Our target is an acylphosphatase-1-like protein from Diorhabda, possibly just one domain of it.

Target sequence: MAEKLISVEFEVFGRVQGVLFGRYMMKAAKYLQVRGLITNTHRHSVKGVIEGRSSSIESMKWWLRKQGSPFSYIALTIFTDEKEIDQYTYKSFKVRA

Starting nanobody binder, numbered sequentially along the chain: QVQLVESGGGLVQAGGSLRLSCAASRRISSSSIVAWFRQAPGKEREFVAKIDWSSGSTTYGDSVKGRFTISRDKGKNTVYLQMDSLKPEDTAVYYCAARGYSGTFNEAPFYDYWGQGTQVTVSS

Predicted structure:
Amino acid sequence: MAEKLISVEFEVFGRVQGVLFGRYMMKAAKYLQVRGLITNTHRHSVKGVIEGRSSSIESMKWWLRKQGSPFSYIALTIFTDEKEIDQYTYKSFKVRA
Amino acid sequence: QVQLVESGGGLVQAGGSLRLSCAASRRISSSSIVAWFRQAPGKEREFVAKIDWSSGSTTYGDSVKGRFTISRDKGKNTVYLQMDSLKPEDTAVYYCAARGYSGTFNEAPFYDYWGQGTQVTVSS
């Protein structure tokens, strides 16, 4: 049986803009076969959505809580609207300004 | 792939009403969210309202809540924005936008498909 496919929304607060956070997240997402989108906000945060198999989503959540990009500082990570989905709605992982 | 075409814009006096339409070139999928945004001169695009295509669930920006109503007609593959009690500050280009995921975010970067916009001008 294939793993469940999960969608979850996130927001990461801290020194996460101007530190290539999205580019490094895209590399991690490619490795984990996670799709979705990340964008900067008008406050000191980035937000987005990830879709992937449950084990990959747990790995991406760890990256979003603990690692980030090399010069980032993660103060707080919030996950919302976590749900099982029947199929991907993104074709890749996108960084959008 | 999908093209969105807005119509119904124009000049209206303050206190008046206007109805915008957004026609899609292809059948809108059940997972889609369709939204209206607006952009006044010198300002960023502002979220106005969204509708979940399948459920019909709606969300409104604070500045238009109670005055604007978003709706859809699945048969006509069209989304509407009824704008009542219009104010000069509602003057903007109104854009129809769509995305294929049913999440909760209202920000413009989450929308993949955009119309060309229709001008709404509210005179005092």

Every structure and binding verdict you'll meet here comes from computation, not from experiment.

## Mutant 1: Ser102→Phe + Glu107→Ala

Our first annotation: Ser102→Phe + Glu107→Ala, both in the binder's CDR3 loop, is predicted to make it bind far worse than the starting design, our running best. In that design, Ser102 hydrogen-bonds to the target's Lys83, and Glu107 forms a salt bridge with the target's Lys47. Neither new side chain can do those jobs, and the mutant has no reliable placement on the target. With both changed together, we can't divide the blame.

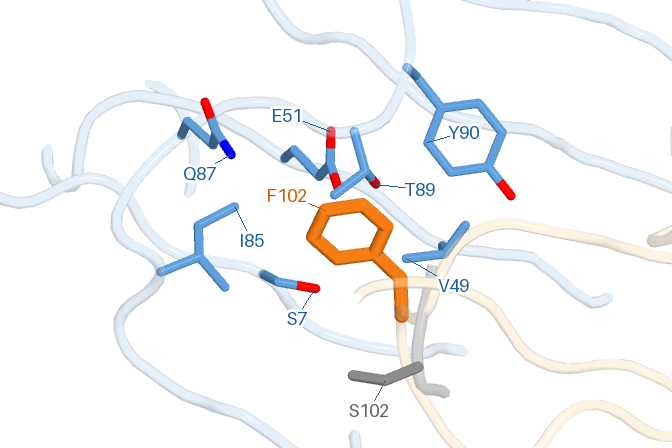
Ser102→Phe overlaid on the earlier pose near the target's Val49, Thr89 and Tyr90, with the old side chain gray, the new one orange and target residues blue. Only one of the repeated predictions is pictured each time, with dashes for its possible hydrogen bonds; some don't hold up in repeat predictions, and the text doesn't count them.

## Mutant 2: Phe105→Thr

I'd call Phe105→Thr a heavy loser for predicted binding. The binder's Phe105, also in CDR3, lays its ring against Glu9, Lys47 and Gly48 on the target's strands. Glycine has no side chain, so it leaves room for a broad, flat partner. Threonine is probably too short to cover that surface, and no trustworthy complex emerges.

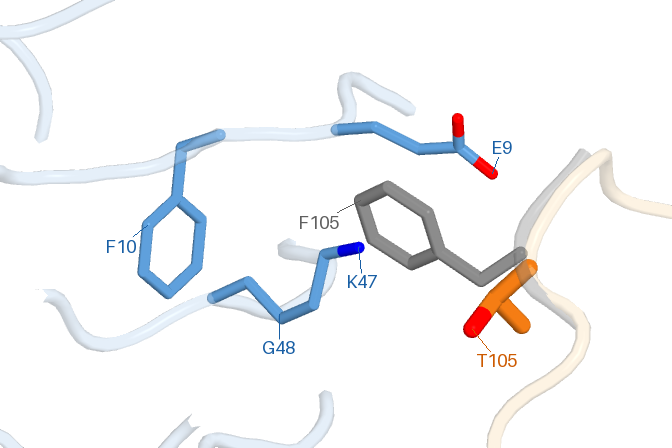
Phe105→Thr overlaid on the earlier pose, beside the target's Glu9, Phe10, Lys47 and Gly48.

## Mutant 3: Ser102→Tyr + Phe110→Leu

With Ser102→Tyr + Phe110→Leu, computed affinity falls far below the running best. Tyrosine puts a bulky ring where serine bonds to the target's Lys83. Leucine shrinks a CDR3 side chain that covers the target's Leu37, Thr39, Lys47 and Gly48. The mutant's position is uncertain, and this pair alone can't tell us which substitution is responsible.

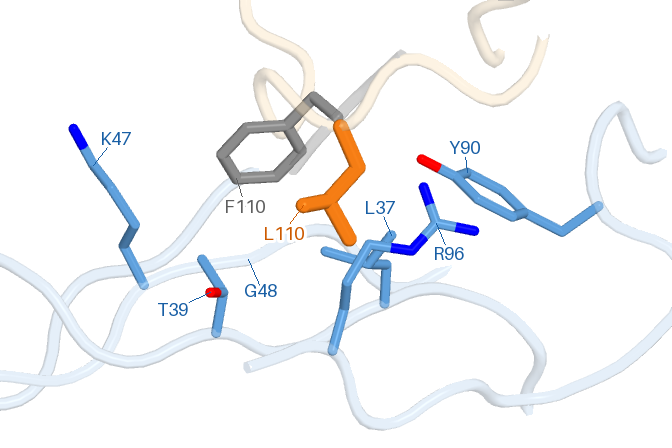
Phe110→Leu overlaid on the earlier pose, among the target's Leu37, Thr39, Lys47 and Gly48.

## Mutant 4: Phe110→Asp

In the Phe110→Asp mutant, predicted recognition of the target is much poorer than in the running best. We've traded the ring lying across the target's Leu37, Thr39, Lys47 and Gly48 for a short acid, and we get no dependable binding geometry. You might expect the lysine to welcome it, but covering a charge with a partly nonpolar surface probably costs too much.

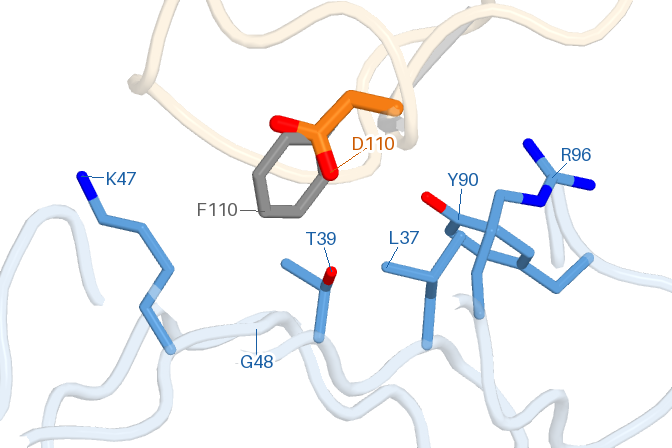
Phe110→Asp overlaid on the earlier pose, near the target's Leu37, Thr39, Lys47 and Arg96.

## Mutant 5: Tyr101→Phe

The annotation for Tyr101→Phe is that it makes the binder's predicted grip far weaker. Tyr101, in CDR3, rests against the target's Val49, Thr89 and Tyr90. Phenylalanine keeps the ring and drops only the hydroxyl, yet the binder no longer settles convincingly. That hydroxyl has no hydrogen bond to the target in the starting model, so the contacts don't explain this loss.

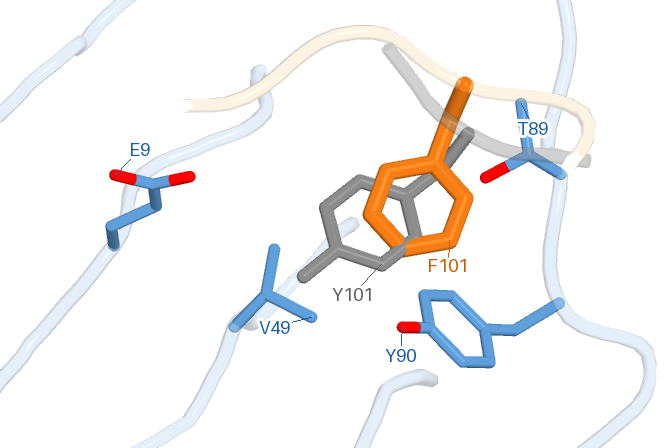
Tyr101→Phe with the target's Glu9, Val49, Thr89 and Tyr90.

## Mutant 6: Ser102→Tyr

I'd call Ser102→Tyr, now on its own, a big loser for modelled binding. It is enough by itself to leave the complex uncertain, so mutant 3 tells us little about its leucine. Tyrosine has a hydroxyl too, but holds it much farther from the backbone. I infer that the bond to the target's Lys83 suits a small polar side chain.

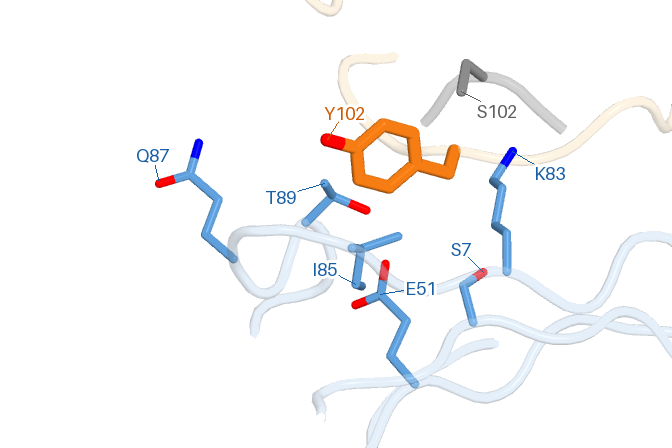
Ser102→Tyr near the target's Glu51, Lys83, Ile85 and Thr89.

## Mutant 7: Glu107→Tyr

For Glu107→Tyr, computed affinity declines steeply relative to the running best. The binder's glutamate both lies along the target's Lys47 and pairs with its positive charge. Tyrosine could offer surface contact but no salt bridge, and no reliable arrangement appears. Alanine in mutant 1 also removes the acid, so the charge is a plausible common thread.

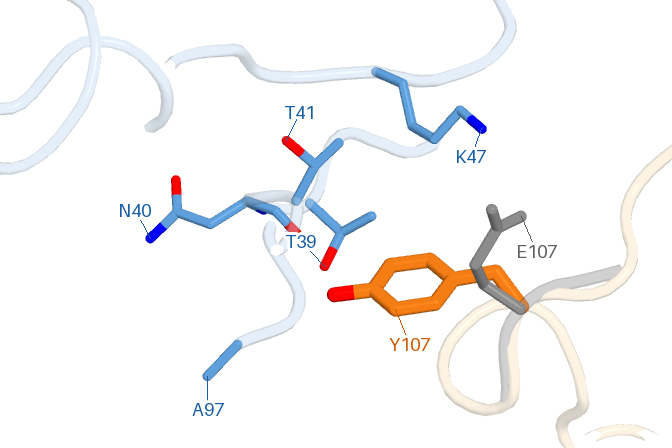
Glu107→Tyr overlaid on the earlier pose, near the target's Thr39, Thr41 and Lys47.

## Mutant 8: Gly103→Asn

In the Gly103→Asn mutant, modelled recognition is far poorer than in the running best. This CDR3 glycine only grazes the target's Glu9, Asp81 and Lys83, yet replacing it leaves the docking in doubt. Lost contacts hardly account for that. Perhaps there is no room for a side chain, or the loop needs a bend that glycine makes easily.

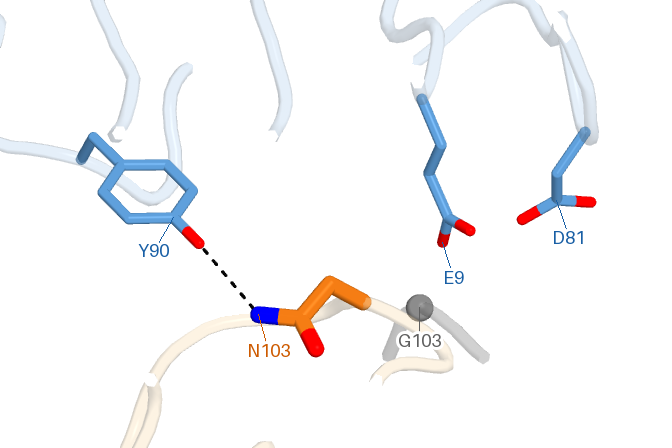
Gly103→Asn beside the target's Glu9, Asp81 and Tyr90.

## Mutant 9: Asp112→Pro

Our annotation for Asp112→Pro reads: expected to bind the target far worse. Asp112, late in CDR3, forms salt bridges with the target's Lys94 and Arg96. Proline removes the charge and also constrains the backbone. Either effect could explain why the mutant finds no credible seat on the target.

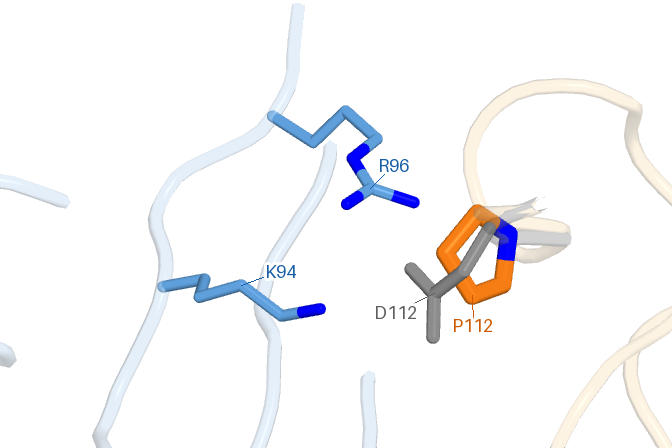
Asp112→Pro overlaid on the earlier pose, with the target's Lys94 and Arg96.

## Mutant 10: Tyr101→Leu

I'd call Tyr101→Leu a severe loser for predicted binding. Leucine is hydrophobic, which might seem suitable beside the target's Val49 and Tyr90, but the resulting complex is unreliable. Since phenylalanine also fares badly here, nonpolar bulk alone appears insufficient. Tyrosine's combination of ring and polar tip may be what matters.

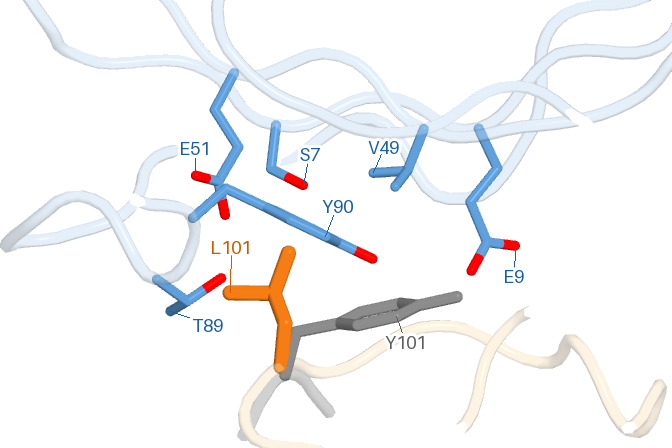
Tyr101→Leu overlaid on the earlier pose, near the target's Glu9, Val49, Thr89 and Tyr90.

## Mutant 11: Gly100→Phe + Phe110→Glu

With Gly100→Phe + Phe110→Glu, affinity in silico drops far below the running best. Gly100, in CDR3, only brushes the target's Thr89, and a ring there might crowd the loop. Glutamate brings charge to the patch around the target's Leu37, as aspartate did in mutant 4. We have no firm placement to inspect, and can't separate the substitutions.

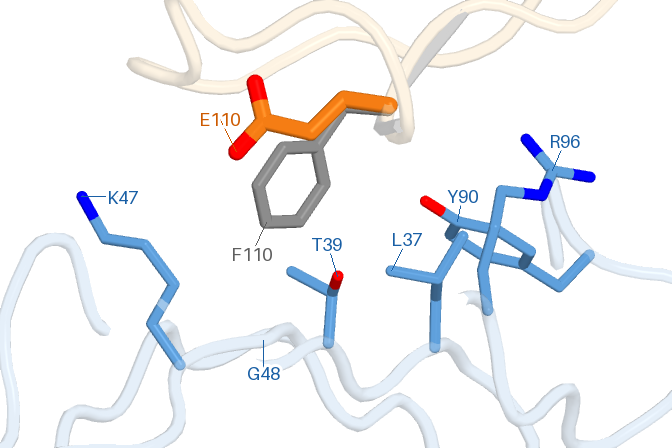
Phe110→Glu overlaid on the earlier pose, among the target's Leu37, Thr39, Lys47 and Gly48.

## Mutant 12: Phe110→Asn + Tyr111→Glu

In the Phe110→Asn + Tyr111→Glu mutant, predicted recognition is much poorer than in the running best. Asparagine offers a small polar group to the patch around the target's Leu37. Its CDR3 neighbor, Tyr111, bonds to the target's Arg96 through the backbone, which glutamate could in principle preserve. The complex is too uncertain to check, and either substitution may contribute.

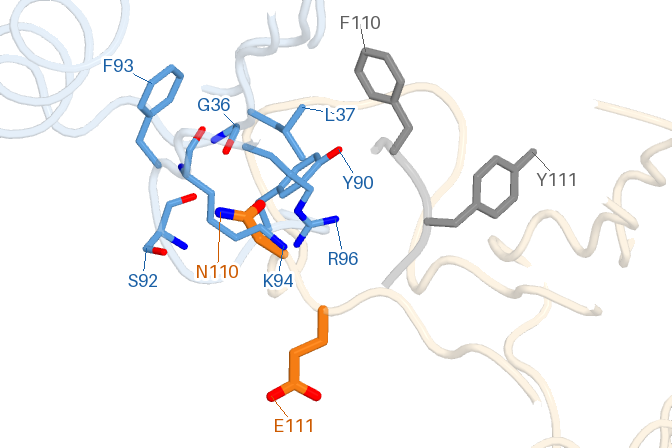
Phe110→Asn + Tyr111→Glu overlaid on the earlier pose, near the target's Leu37, Tyr90, Lys94 and Arg96.

## Mutant 13: Phe110→Leu

The annotation for Phe110→Leu alone is that it makes the binder bind better, by prediction. Leucine makes only light contact with the target's Leu37, Thr39, Gly48, Tyr90 and Arg96. Meanwhile, the binder's Phe105 leaves the target's Gly48, meets its Phe10 and gains a backbone hydrogen bond to its Glu9.

My inference is that leucine keeps the site nonpolar while letting the loop resettle. This points to Ser102→Tyr as the trouble in mutant 3. We carry Leu110 forward in a new running best.

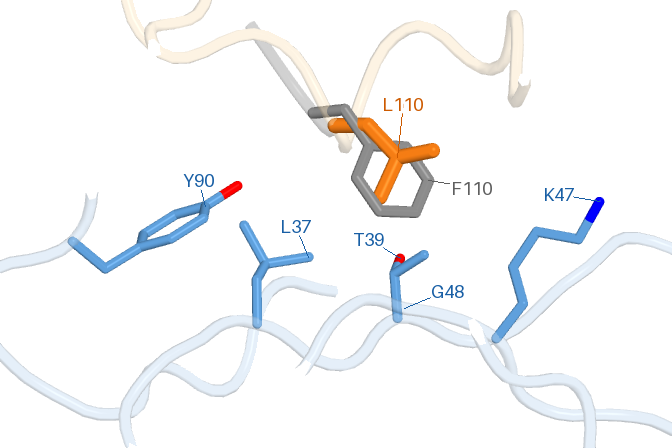
Phe110→Leu with the target's Leu37, Thr39, Lys47, Gly48 and Tyr90.

## Mutant 14: Glu107→Asp

I'd call Glu107→Asp a winner for predicted binding. Aspartate keeps both the close contact and the salt bridge with the target's Lys47, so this position's contacts don't explain the gain. A shorter acid may hold the same charge pair with less flexibility to give up. The running best now carries Asp107 and Leu110.

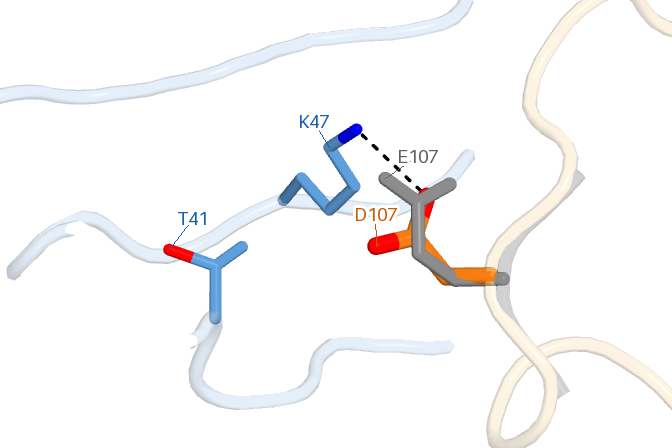
Glu107→Asp beside the target's Thr41 and Lys47.

## Mutant 15: Tyr101→His + Leu110→Gln

For Tyr101→His + Leu110→Gln, computed affinity falls well short of the running best, a large decline. In that design, Tyr101 now hydrogen-bonds to the target's Glu9, and Leu110 rests on the target's Leu37. Histidine keeps contact with the target's Thr89 and Tyr90 and bonds to the latter, but loses Glu9 and Val49. Glutamine trades Leu37 for a hydrogen bond to the target's Thr39.

Elsewhere, the binder's Phe105 regains the target's Gly48, but backbone bonds from Phe105 to the target's Glu9 and from Ser102 to its Lys83 disappear. So does the bond between the binder's framework Glu44 and the target's His42. The new contacts apparently don't repay these losses, though we can't blame either substitution alone.

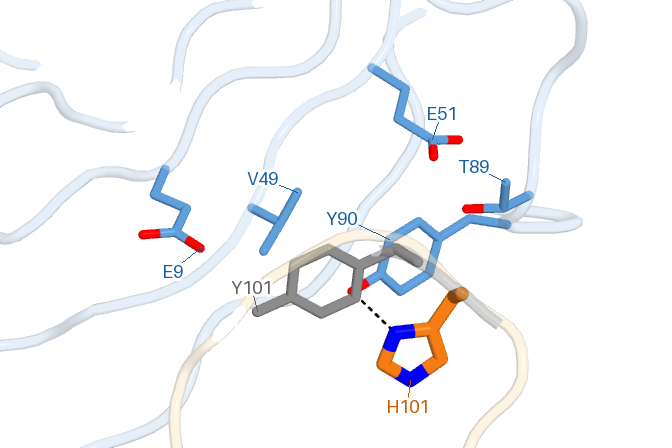
Tyr101→His near the target's Glu9, Val49, Thr89 and Tyr90.

## Mutant 16: Pro109→Gln

In the Pro109→Gln mutant, modelled recognition is far poorer than in the running best. This CDR3 proline nestles against the target's Thr39 and Arg96, and its backbone hydrogen-bonds to that arginine. With glutamine, we lose any dependable placement. Proline's rigid ring probably both supplies the contact surface and holds the backbone ready to bond.

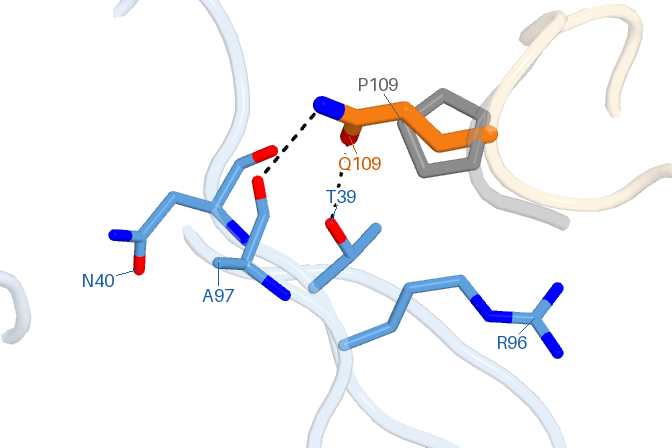
Pro109→Gln with the target's Thr39, Asn40, Arg96 and Ala97.

## Mutant 17: Leu110→Phe + Tyr111→Phe

Our annotation for Leu110→Phe + Tyr111→Phe reads: predicted to bind the target better. The restored Phe110 spreads beyond the target's Leu37 to its Thr39, Lys47 and Gly48. Phe111 merely skims the target's Arg96, without the earlier backbone bond. The binder's Ser102 gains a hydrogen bond to the target's Lys83, Phe105 moves from the target's Phe10 back to Gly48, and Tyr101 lets go of the target's Thr89.

Broader coverage may help, but leucine beat phenylalanine at 110 earlier, so the preference seems to depend on the surrounding loop. Neither substitution gets sole credit, and both join Asp107 in the running best.

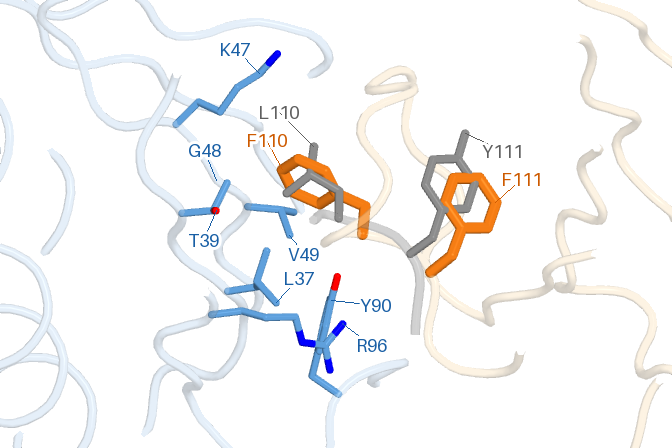
Leu110→Phe + Tyr111→Phe near the target's Leu37, Thr39, Lys47, Gly48 and Arg96.

## Mutant 18: Phe105→Asp + Asp107→Trp

I'd call Phe105→Asp + Asp107→Trp a heavy loser for expected binding. Aspartate replaces the ring covering the target's Glu9, Lys47 and Gly48, and may be repelled by that glutamate. Tryptophan removes the charge partner of the target's Lys47. No convincing complex forms in the model. Both substitutions echo earlier losses at these positions, but their shares are unknown.

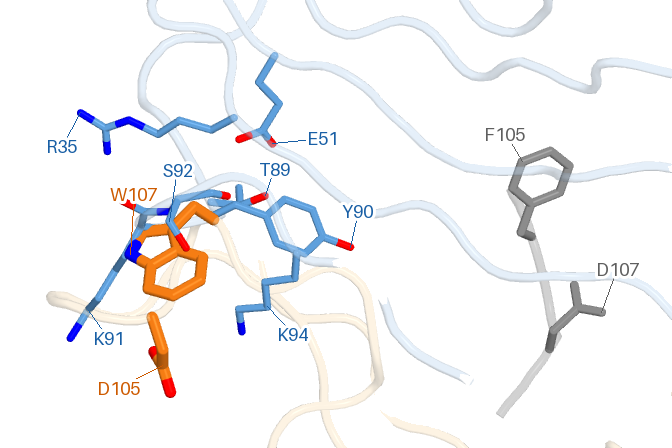
Phe105→Asp + Asp107→Trp overlaid on the earlier pose, with the target's Arg35, Glu51, Tyr90 and Lys94.

## What the predictions favor

The overall best is mutant 17, predicted to bind far better than the start, with a confidently modelled interface. Position 110 has come full circle, so the net substitutions are Glu107→Asp + Tyr111→Phe.

Final binder sequence: QVQLVESGGGLVQAGGSLRLSCAASRRISSSSIVAWFRQAPGKEREFVAKIDWSSGSTTYGDSVKGRFTISRDKGKNTVYLQMDSLKPEDTAVYYCAARGYSGTFNDAPFFDYWGQGTQVTVSS

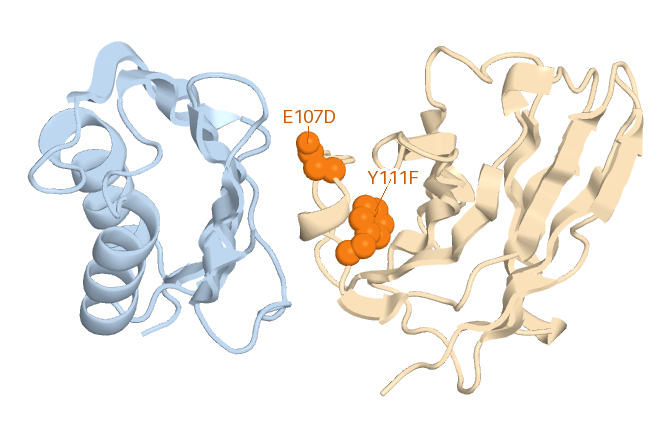
The final complex, with the target pale blue, the binder pale orange and the side chains that differ from the start as orange spheres.

So what does this target want? The predictions favor a CDR3 that covers its strands with nonpolar surface. That means phenylalanine at binder position 105, over the target's Glu9, Lys47 and Gly48, and phenylalanine or leucine at 110, by the target's Leu37. Keep Tyr101, which touches the target's Val49 and Tyr90 and bonds to Glu9, and Pro109, against the target's Thr39 and Arg96. Phenylalanine at 111 works alongside Phe110, though it was never tested alone.

Around that core, the predictions favor acids at 107, preferably aspartate, and at 112, facing the target's Lys47 and Arg96 respectively. They favor a small Ser102 for the target's Lys83, and glycine at 103. The binder's Thr104 and framework Glu44, never varied, add hydrogen bonds to the target's Glu9 and His42 respectively.

The predictions argue against rings at 102, polar or charged replacements at 105 and 110, and removing the acid at 107. They also warn against disturbing Tyr101, Gly103, Pro109 or Asp112, even by as little as tyrosine's hydroxyl.